Q: The target is a phage protein from Gammaproteobacteria, and the binder is a nanobody, a single antibody domain that usually grips through three loops, CDR1 to CDR3. How does the starting design sit on it?
Target: MNKNLQKTADQLQQWLTAKGYEVRTSQICHTPLLAVTGPLPSEMKARAVLSRECLAGVVREVALVRFGGCVLHWRQ
Starting binder: QVQLVESGGGLVQVGGSLRLSCVVSGSVPNIFFTGWYRQAPGKRREMVADIDTADETAYAGSVKGRFTISRDNAKKTSYLQMNNVKPEDTGVYYCRLLGFPDYWGQGTQVTVSS

The predicted pose of the binder on its target:
Amino acid sequence: MNKNLQKTADQLQQWLTAKGYEVRTSQICHTPLLAVTGPLPSEMKARAVLSRECLAGVVREVALVRFGGCVLHWRQ
Amino acid sequence: QVQLVESGGGLVQVGGSLRLSCVVSGSVPNIFFTGWYRQAPGKRREMVADIDTADETAYAGSVKGRFTISRDNAKKTSYLQMNNVKPEDTGVYYCRLLGFPDYWGQGTQVTVSS
Repeated sequence: MNKNLQKTADQLQQWLTAKGYEVRTSQICHTPLLAVTGPLPSEMKARAVLSRECLAGVVREVALVRFGGCVLHWRQ
Repeated sequence: QVQLVESGGGLVQVGGSLRLSCVVSGSVPNIFFTGWYRQAPGKRREMVADIDTADETAYAGSVKGRFTISRDNAKKTSYLQMNNVKPEDTGVYYCRLLGFPDYWGQGTQVTVSS
């Protein structure tokens, strides 16, 4: 993973954690993936692709956001 | 300490163009993206445009196709090019560095006259 991309992912995790979100990090094909639990912040709304997912019979609103070369997956 | 200074605001005629600049001074350790926000009289501050560290941009629907955000990292400067301005574009324009902590400029007035 690119060092600048890693730094961006770390900054995003720090920012979200400081705001009280639960954040888990991983990667897909060398792209950082941040799995975030909580409501989509206003800063991310313009970049969000909204959908719903069904897991184990539970329907949840989700958002996929590309930001700074990272992918954030919001489970609301 | 970090300071953001907006410039380039002023009076512009409907259909005209204006370019806003935001110069960052100091060291900024936690920058995610730069953005421009505006506040019209009696309204809430709203997002206009932002550009992230991968140069991906986003725009408010009301300005798409008319405004362009860019940056020059060597000059630590963000630009908002405003073309084909409308009366509803009148307001105070703020630049923002989203990070930890979050940094805002003092604002620059843009007034669109007919």

A: It has no settled place to sit: the model gives no pose that can be trusted, so no contact can be named yet. Every effect on binding here is computed, taken from a structure prediction model's scoring of the interface, and the poses are modelled too; nothing is measured. Numbering simply counts along each chain, not by an antibody scheme.

Q: Round one makes a single change in CDR3, L98R, swapping a greasy side chain for a long, positively charged one. What happens?

A: Predicted binding is reduced, so the parent sequence stays as it was. Neither Leu98 nor Arg98 comes with a reliable pose, so there are no contacts to explain the drop.

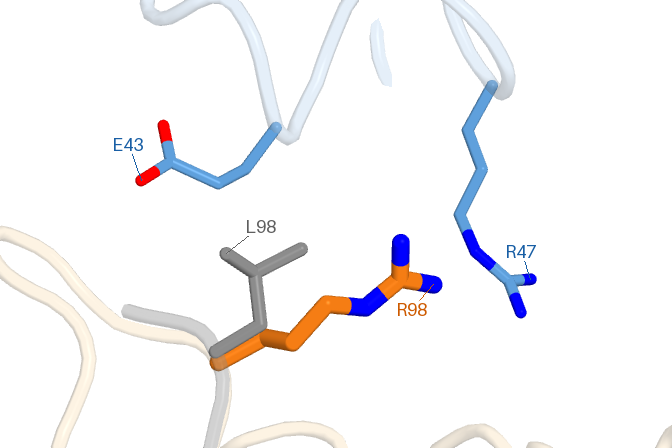
L98R in close-up near target Glu43 and Arg47, with the old side chain gray, the new one orange and the target's residues blue. Dashes in these pictures mark polar contacts in a single prediction; the discussion ignores those that don't recur across predictions.

Q: The next round changes CDR1 instead: F32L, an aromatic ring for a smaller, branched aliphatic chain. Does it matter?

A: Predicted binding is improved, and Leu32 joins the parent sequence. Phe32 had no dependable placement; Leu32 packs against the target's Gln11, Leu12, Trp15 and Phe67. A compact, greasy side chain probably suits this largely apolar pocket.

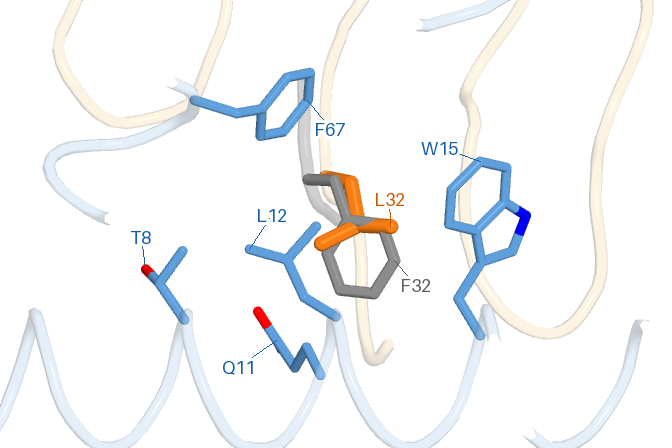
F32L in close-up, with target residues Thr8, Gln11, Leu12, Trp15 and Phe67.

Q: Now three changes come together: N30G in CDR1, Y59R in CDR2 and F100L in CDR3. Where does that leave the design?

A: It is carried forward, with predicted binding improved. Residue 30 touches the target only lightly before and after, keeping Gln11 but losing Gln14. Tyr59 had a faint contact with Ala46, and Arg59 has none that lasts. The clearest shift is at 100: Phe packed on Ala18 alone, while Leu packs on Gln14, Trp15 and Ala18. That wider apolar contact may help, but the three changes are not separated.

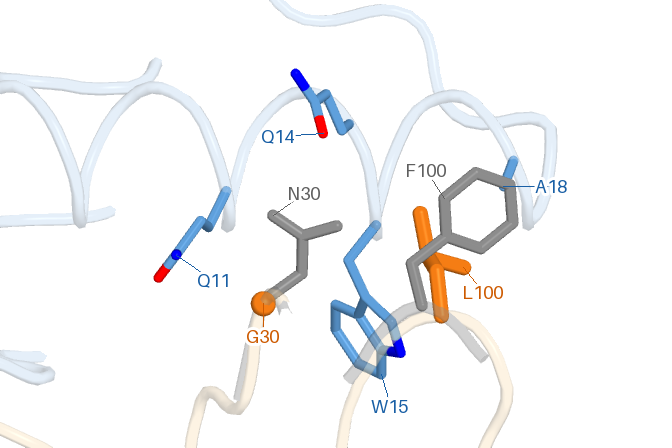
F100L and N30G in close-up, with target residues Gln11, Gln14, Trp15 and Ala18.

Q: Two more CDR1 changes follow, P29S and F33A, the second removing a whole ring. What do the predictions say?

A: Improved predicted binding again, so both changes are kept. Position 29 has no steady contact with the target either way. Phe33 packed on Glu43 and Phe67, whereas Ala33 keeps only Phe67. Contacts are lost, not gained, so they don't explain the benefit, and it can't be assigned to either change.

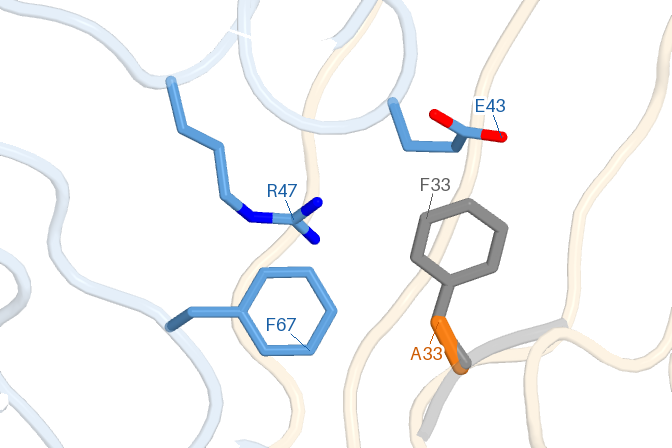
F33A in close-up, with target residues Glu43, Arg47 and Phe67.

Q: What if Ala58, in CDR2, becomes larger and greasier through A58I alone?

A: That leaves predicted binding reduced, and Ala58 stays. Both side chains pack on Ala46 and Arg47, so the difference lies nearby: the binder's Met47 loses its packing on Ala46, Asp52 its salt bridge with Arg47, and Glu56 a hydrogen bond from its backbone to Arg47. The extra bulk of Ile probably disturbs these neighbours.

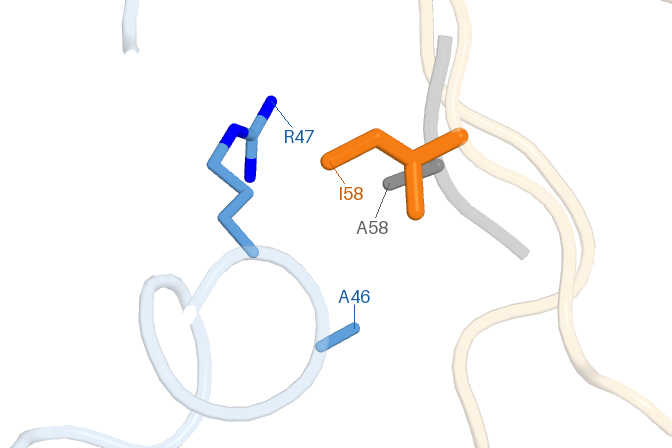
A58I in close-up, with target residues Ala46 and Arg47.

Q: Next, I31W in CDR1 is paired with G99D in CDR3. One adds a large ring, the other a negative charge. Do they help?

A: They don't: predicted binding is reduced and the parent sequence stands. Residue 31 still grazes Gln11 and residue 99 still grazes Trp15. Elsewhere, the binder's Leu98 no longer packs on Glu43. These small differences don't show which change is to blame.

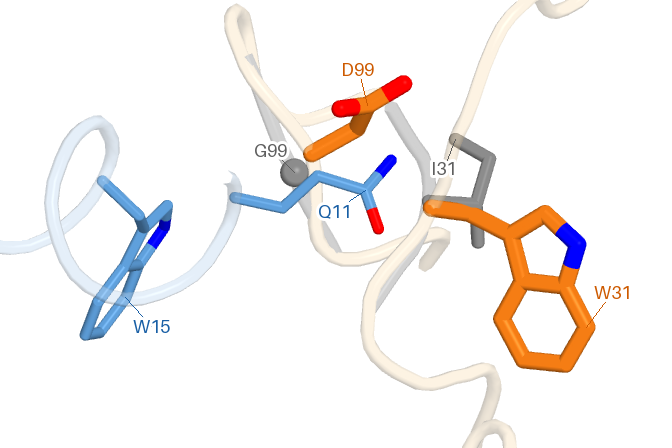
G99D and I31W in close-up, with target residues Gln11 and Trp15.

Q: Position 58 comes up again, this time with a small polar residue: T57S and A58S in CDR2, plus G99H in CDR3. How does this trio do?

A: Predicted binding is reduced, and none of the three is kept. Ser57 and His99 make the same light contacts as before, with Arg47 and Trp15. Ser58 still packs on Arg47 but gives up Ala46, perhaps because a polar hydroxyl suits that apolar neighbour less well. Whether this causes the drop is unclear, as the changes came together.

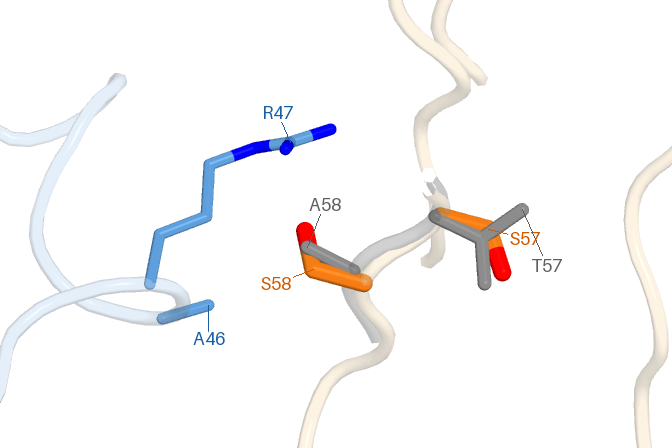
A58S and T57S in close-up, with target residues Ala46 and Arg47.

Q: Back to position 32, where L32Y puts in a ring with a hydroxyl. Can the pocket take it?

A: Apparently not; predicted binding is strongly reduced, and Leu32 remains. Its packing on Gln11, Leu12, Trp15 and Phe67 disappears along with any trustworthy pose. Since Phe32 had no such pose in the starting design either, a flat aromatic ring seems a poor match here, with or without the hydroxyl.

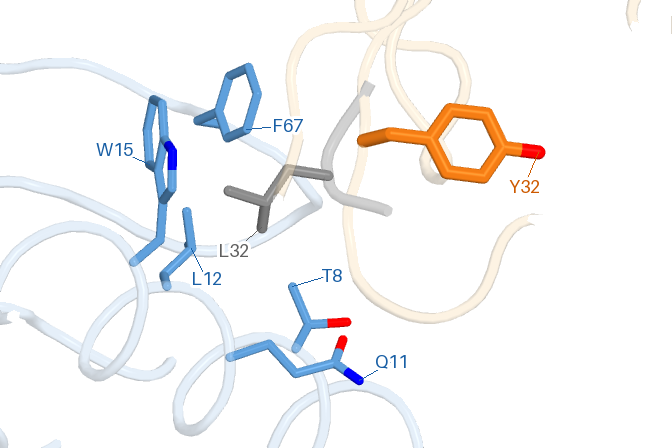
L32Y in close-up, with target residues Thr8, Gln11, Leu12, Trp15 and Phe67.

Q: Three CDR2 changes now arrive at once: D52E, T53V and E56D. Two merely alter the length of an acidic side chain. Is that enough to matter?

A: It is: predicted binding is improved, and all three changes enter the parent sequence. Asp52 packed on Arg47, Phe67 and Gly68, with a salt bridge to Arg47 and a side-chain hydrogen bond to the backbone of Gly68. Glu52 keeps that hydrogen bond and the packing on Arg47 and Phe67, but not the salt bridge. Asp56 gains one with Arg47 and keeps its own backbone's hydrogen bond to it. Val53 touches Thr8 and Gly68 as lightly as Thr53 did, and Ala58 loses Ala46. The acids may simply share Arg47 better, though no single change can be credited.

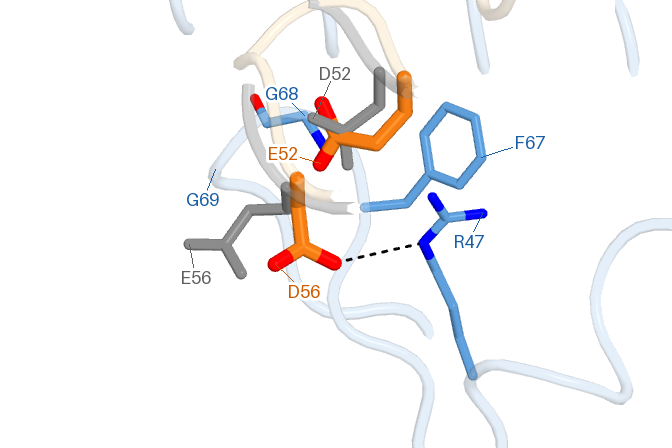
D52E and E56D in close-up, with target residues Arg47, Phe67, Gly68 and Gly69.

Q: The following round touches three residues at the edge of the contact: G30Q and I31L in CDR1, and I51Y in CDR2. Are such positions free to vary?

A: Not in this combination. Predicted binding is strongly reduced, and the parent sequence is unchanged. Gly30 and Ile31 lightly touched Gln11, and Ile51 lightly touched Arg47; with the changes, no pose is reliable. Such faint contacts don't explain so large a loss, and the culprit can't be singled out.

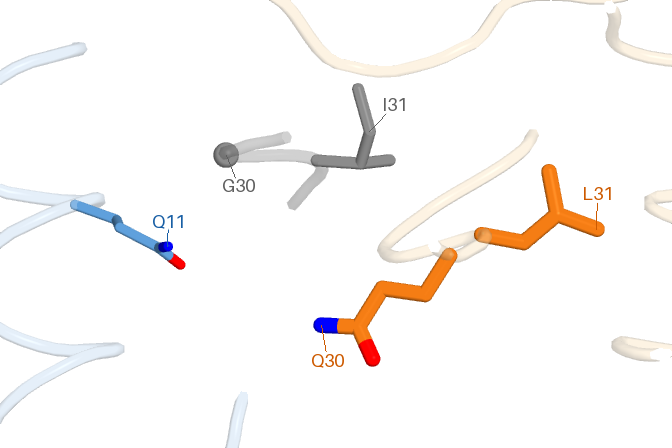
G30Q and I31L in close-up, with the variant laid onto the parent's pose beside target Gln11.

Q: What about E52Y in CDR2 together with G99S in CDR3?

A: Here predicted binding is strongly reduced, so Glu52 and Gly99 stay. Glu52 had packed on Arg47 and Phe67 and hydrogen-bonded to the backbone of Gly68, while Gly99 only brushed Trp15. No dependable pose survives. Tyr brings no negative charge to sit beside Arg47, a likely part of the problem, though Ser99 changed too.

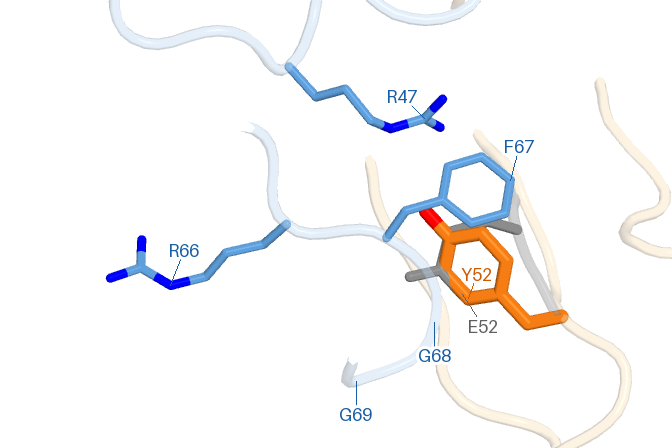
E52Y in close-up, with target residues Arg47, Arg66, Phe67, Gly68 and Gly69.

Q: Another trio spans all three loops: G30I in CDR1, D56W in CDR2 and R96K in CDR3. The last keeps its positive charge. How does it fare?

A: Predicted binding is again strongly reduced, with no credible pose, and nothing is carried forward. Gly30 only grazed Gln11, but Asp56 held Arg47 by a salt bridge and a backbone hydrogen bond, and Arg96 packed on Glu43 and formed a salt bridge with it. Losing the acid at 56 is a plausible cause, yet the other two changes can't be cleared.

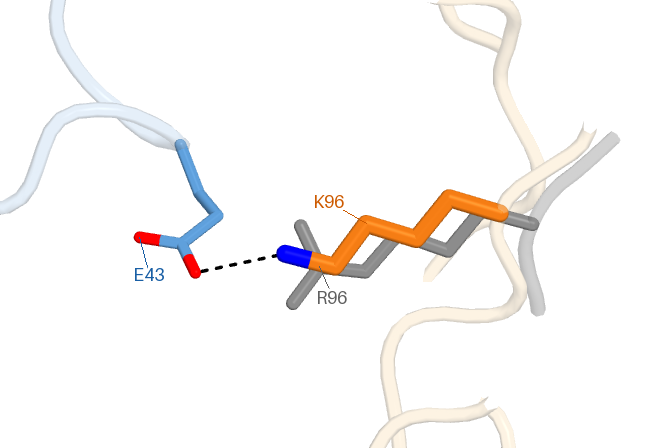
R96K in close-up, with target residue Glu43.

Q: Suppose CDR2 loses two acids at once, through D50G and E52I, while A54L adds bulk?

A: The result is strongly reduced predicted binding, and the parent sequence holds. Asp50 had a salt bridge with Arg47, Glu52 its packing and the hydrogen bond to Gly68's backbone, and Ala54 packed on Gly68. None of this is retained in a reliable pose. Removing two negative charges near Arg47 probably hurts, but the larger Leu54 may contribute.

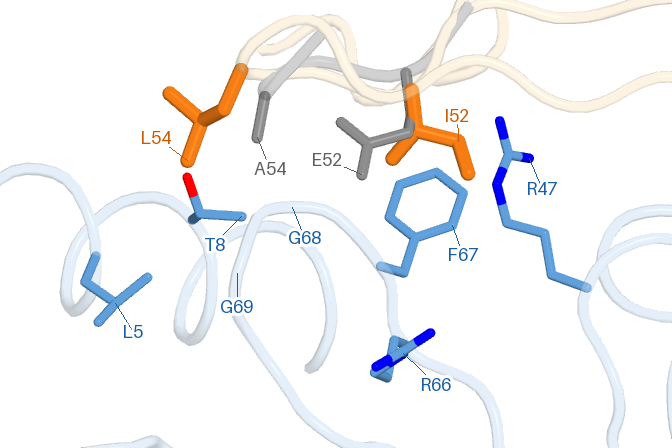
E52I and A54L in close-up, with the variant laid onto the parent's pose beside target Leu5, Thr8, Arg47, Arg66, Phe67, Gly68 and Gly69.

Q: G30N would bring back the original Asn30, and R59W would put an aromatic ring at 59 again. What does this pair do?

A: Predicted binding is strongly reduced, so Gly30 and Arg59 are retained. Both positions keep their faint contacts, with Gln11 and Ala46. The visible loss is the binder's Met47 packing on Ala46, which seems too little to account for the size of the drop.

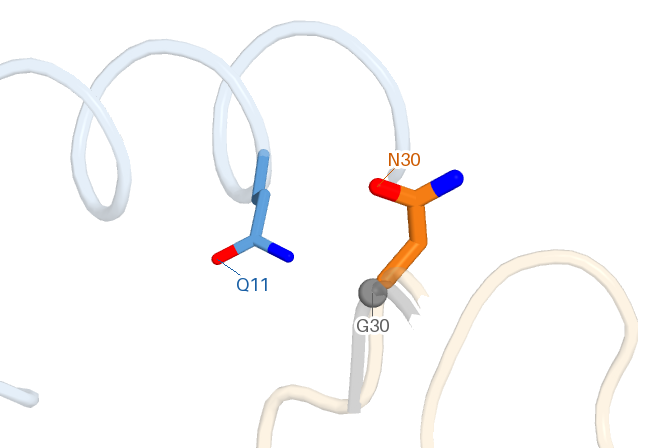
G30N in close-up, with target residue Gln11.

Q: If acids suit Arg47, would one more help? T57E, alone, puts one in CDR2.

A: It wouldn't, by these predictions: binding is strongly reduced, and Thr57 stays. Thr57 touched Arg47 lightly, and Glu57 has no steady contact at all. So a negative charge is not welcome everywhere near Arg47, though the contacts don't say why the penalty is so large.

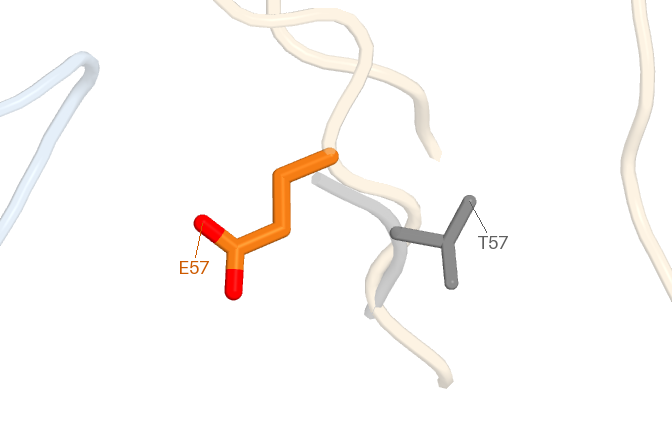
T57E in close-up, with the old binder laid onto the new pose and no target residue near enough to be drawn.

Q: Now a ring returns at 32 and two positive charges come in: L32F in CDR1, I51R in CDR2 and L100R in CDR3. Does the design tolerate them?

A: No; predicted binding is strongly reduced, the pose is lost and the parent sequence stays. Leu32 packed on Gln11, Leu12, Trp15 and Phe67, Leu100 on Gln14, Trp15 and Ala18, and Ile51 just touched Arg47. A charged Arg100 is probably ill-suited to the apolar surface of Trp15 and Ala18, but the three effects are mixed.

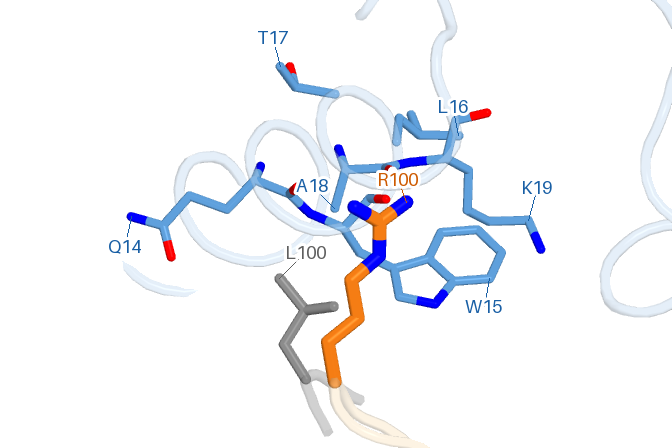
L100R in close-up, with the variant laid onto the parent's pose beside target Gln14, Trp15, Leu16, Thr17, Ala18 and Lys19.

Q: One more trio: G30E in CDR1, D50V in CDR2 and L100S in CDR3. Could a new charge at 30 make up for an acid lost at 50?

A: It does not: predicted binding is strongly reduced, and the parent sequence is kept. Glu30 does gain a salt bridge with Lys7 and packs on Gln11, and the binder's Tyr37 now packs on and hydrogen-bonds to Glu43. Against that, Val50 lacks Asp50's salt bridge with Arg47, Ser100 only skims Gln14 and Trp15, Met47 leaves Ala46, and Arg96 stops packing on Glu43 and lies near the like-charged Lys19. The losses of charge pairing and greasy contact probably outweigh the gains.

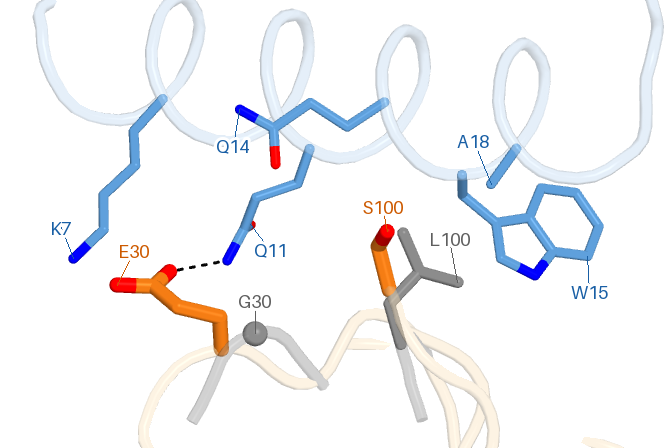
L100S and G30E in close-up, with target residues Lys7, Gln11, Gln14, Trp15 and Ala18.

Q: Which sequence comes out best overall?

A: The parent sequence as it stood after D52E+T53V+E56D. Its predicted binding is greatly improved over the starting design, with moderate confidence in the modelled interface.
Best binder: QVQLVESGGGLVQVGGSLRLSCVVSGSVSGILATGWYRQAPGKRREMVADIEVADDTARAGSVKGRFTISRDNAKKTSYLQMNNVKPEDTGVYYCRLLGLPDYWGQGTQVTVSS

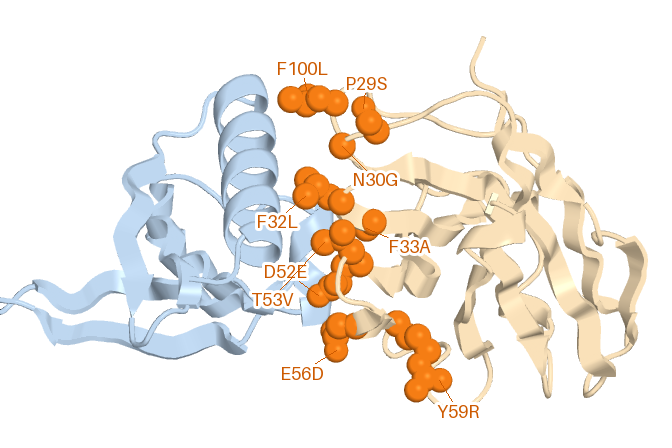
The whole final complex, with the target pale blue, the binder pale orange and the side chains that differ from the start shown as orange spheres.

Q: So what does this target want from a binder?

A: The predictions favor a greasy contact flanked by well-placed charges. At 32, Leu is the clear choice, because Phe and Tyr never come with a reliable pose. Leu also looks best at 100, against Gln14, Trp15 and Ala18; Arg and Ser there both accompany large losses, though always with other changes. Leu98 packs on Trp15 and Glu43 in the final model and is worth keeping, although its one replacement was tried before any pose was settled.

Around the target's Arg47, acids at 50, 52 and 56 are favored: every round that removes one does badly, always in company. More acid is not better, as T57E shows on its own. Arg96 pairs with Glu43, and even Lys came with a loss, again among other changes. Ala58 should stay small, since Ile alone does worse and Ser does no better in its trio. Ala54, beside Gly68, is best left alone too. Gly at 30 and 99 is the cautious choice, since every later replacement came in a losing combination. What to avoid, then, is a ring at 32, charge or polarity at 100, and bulk at 58.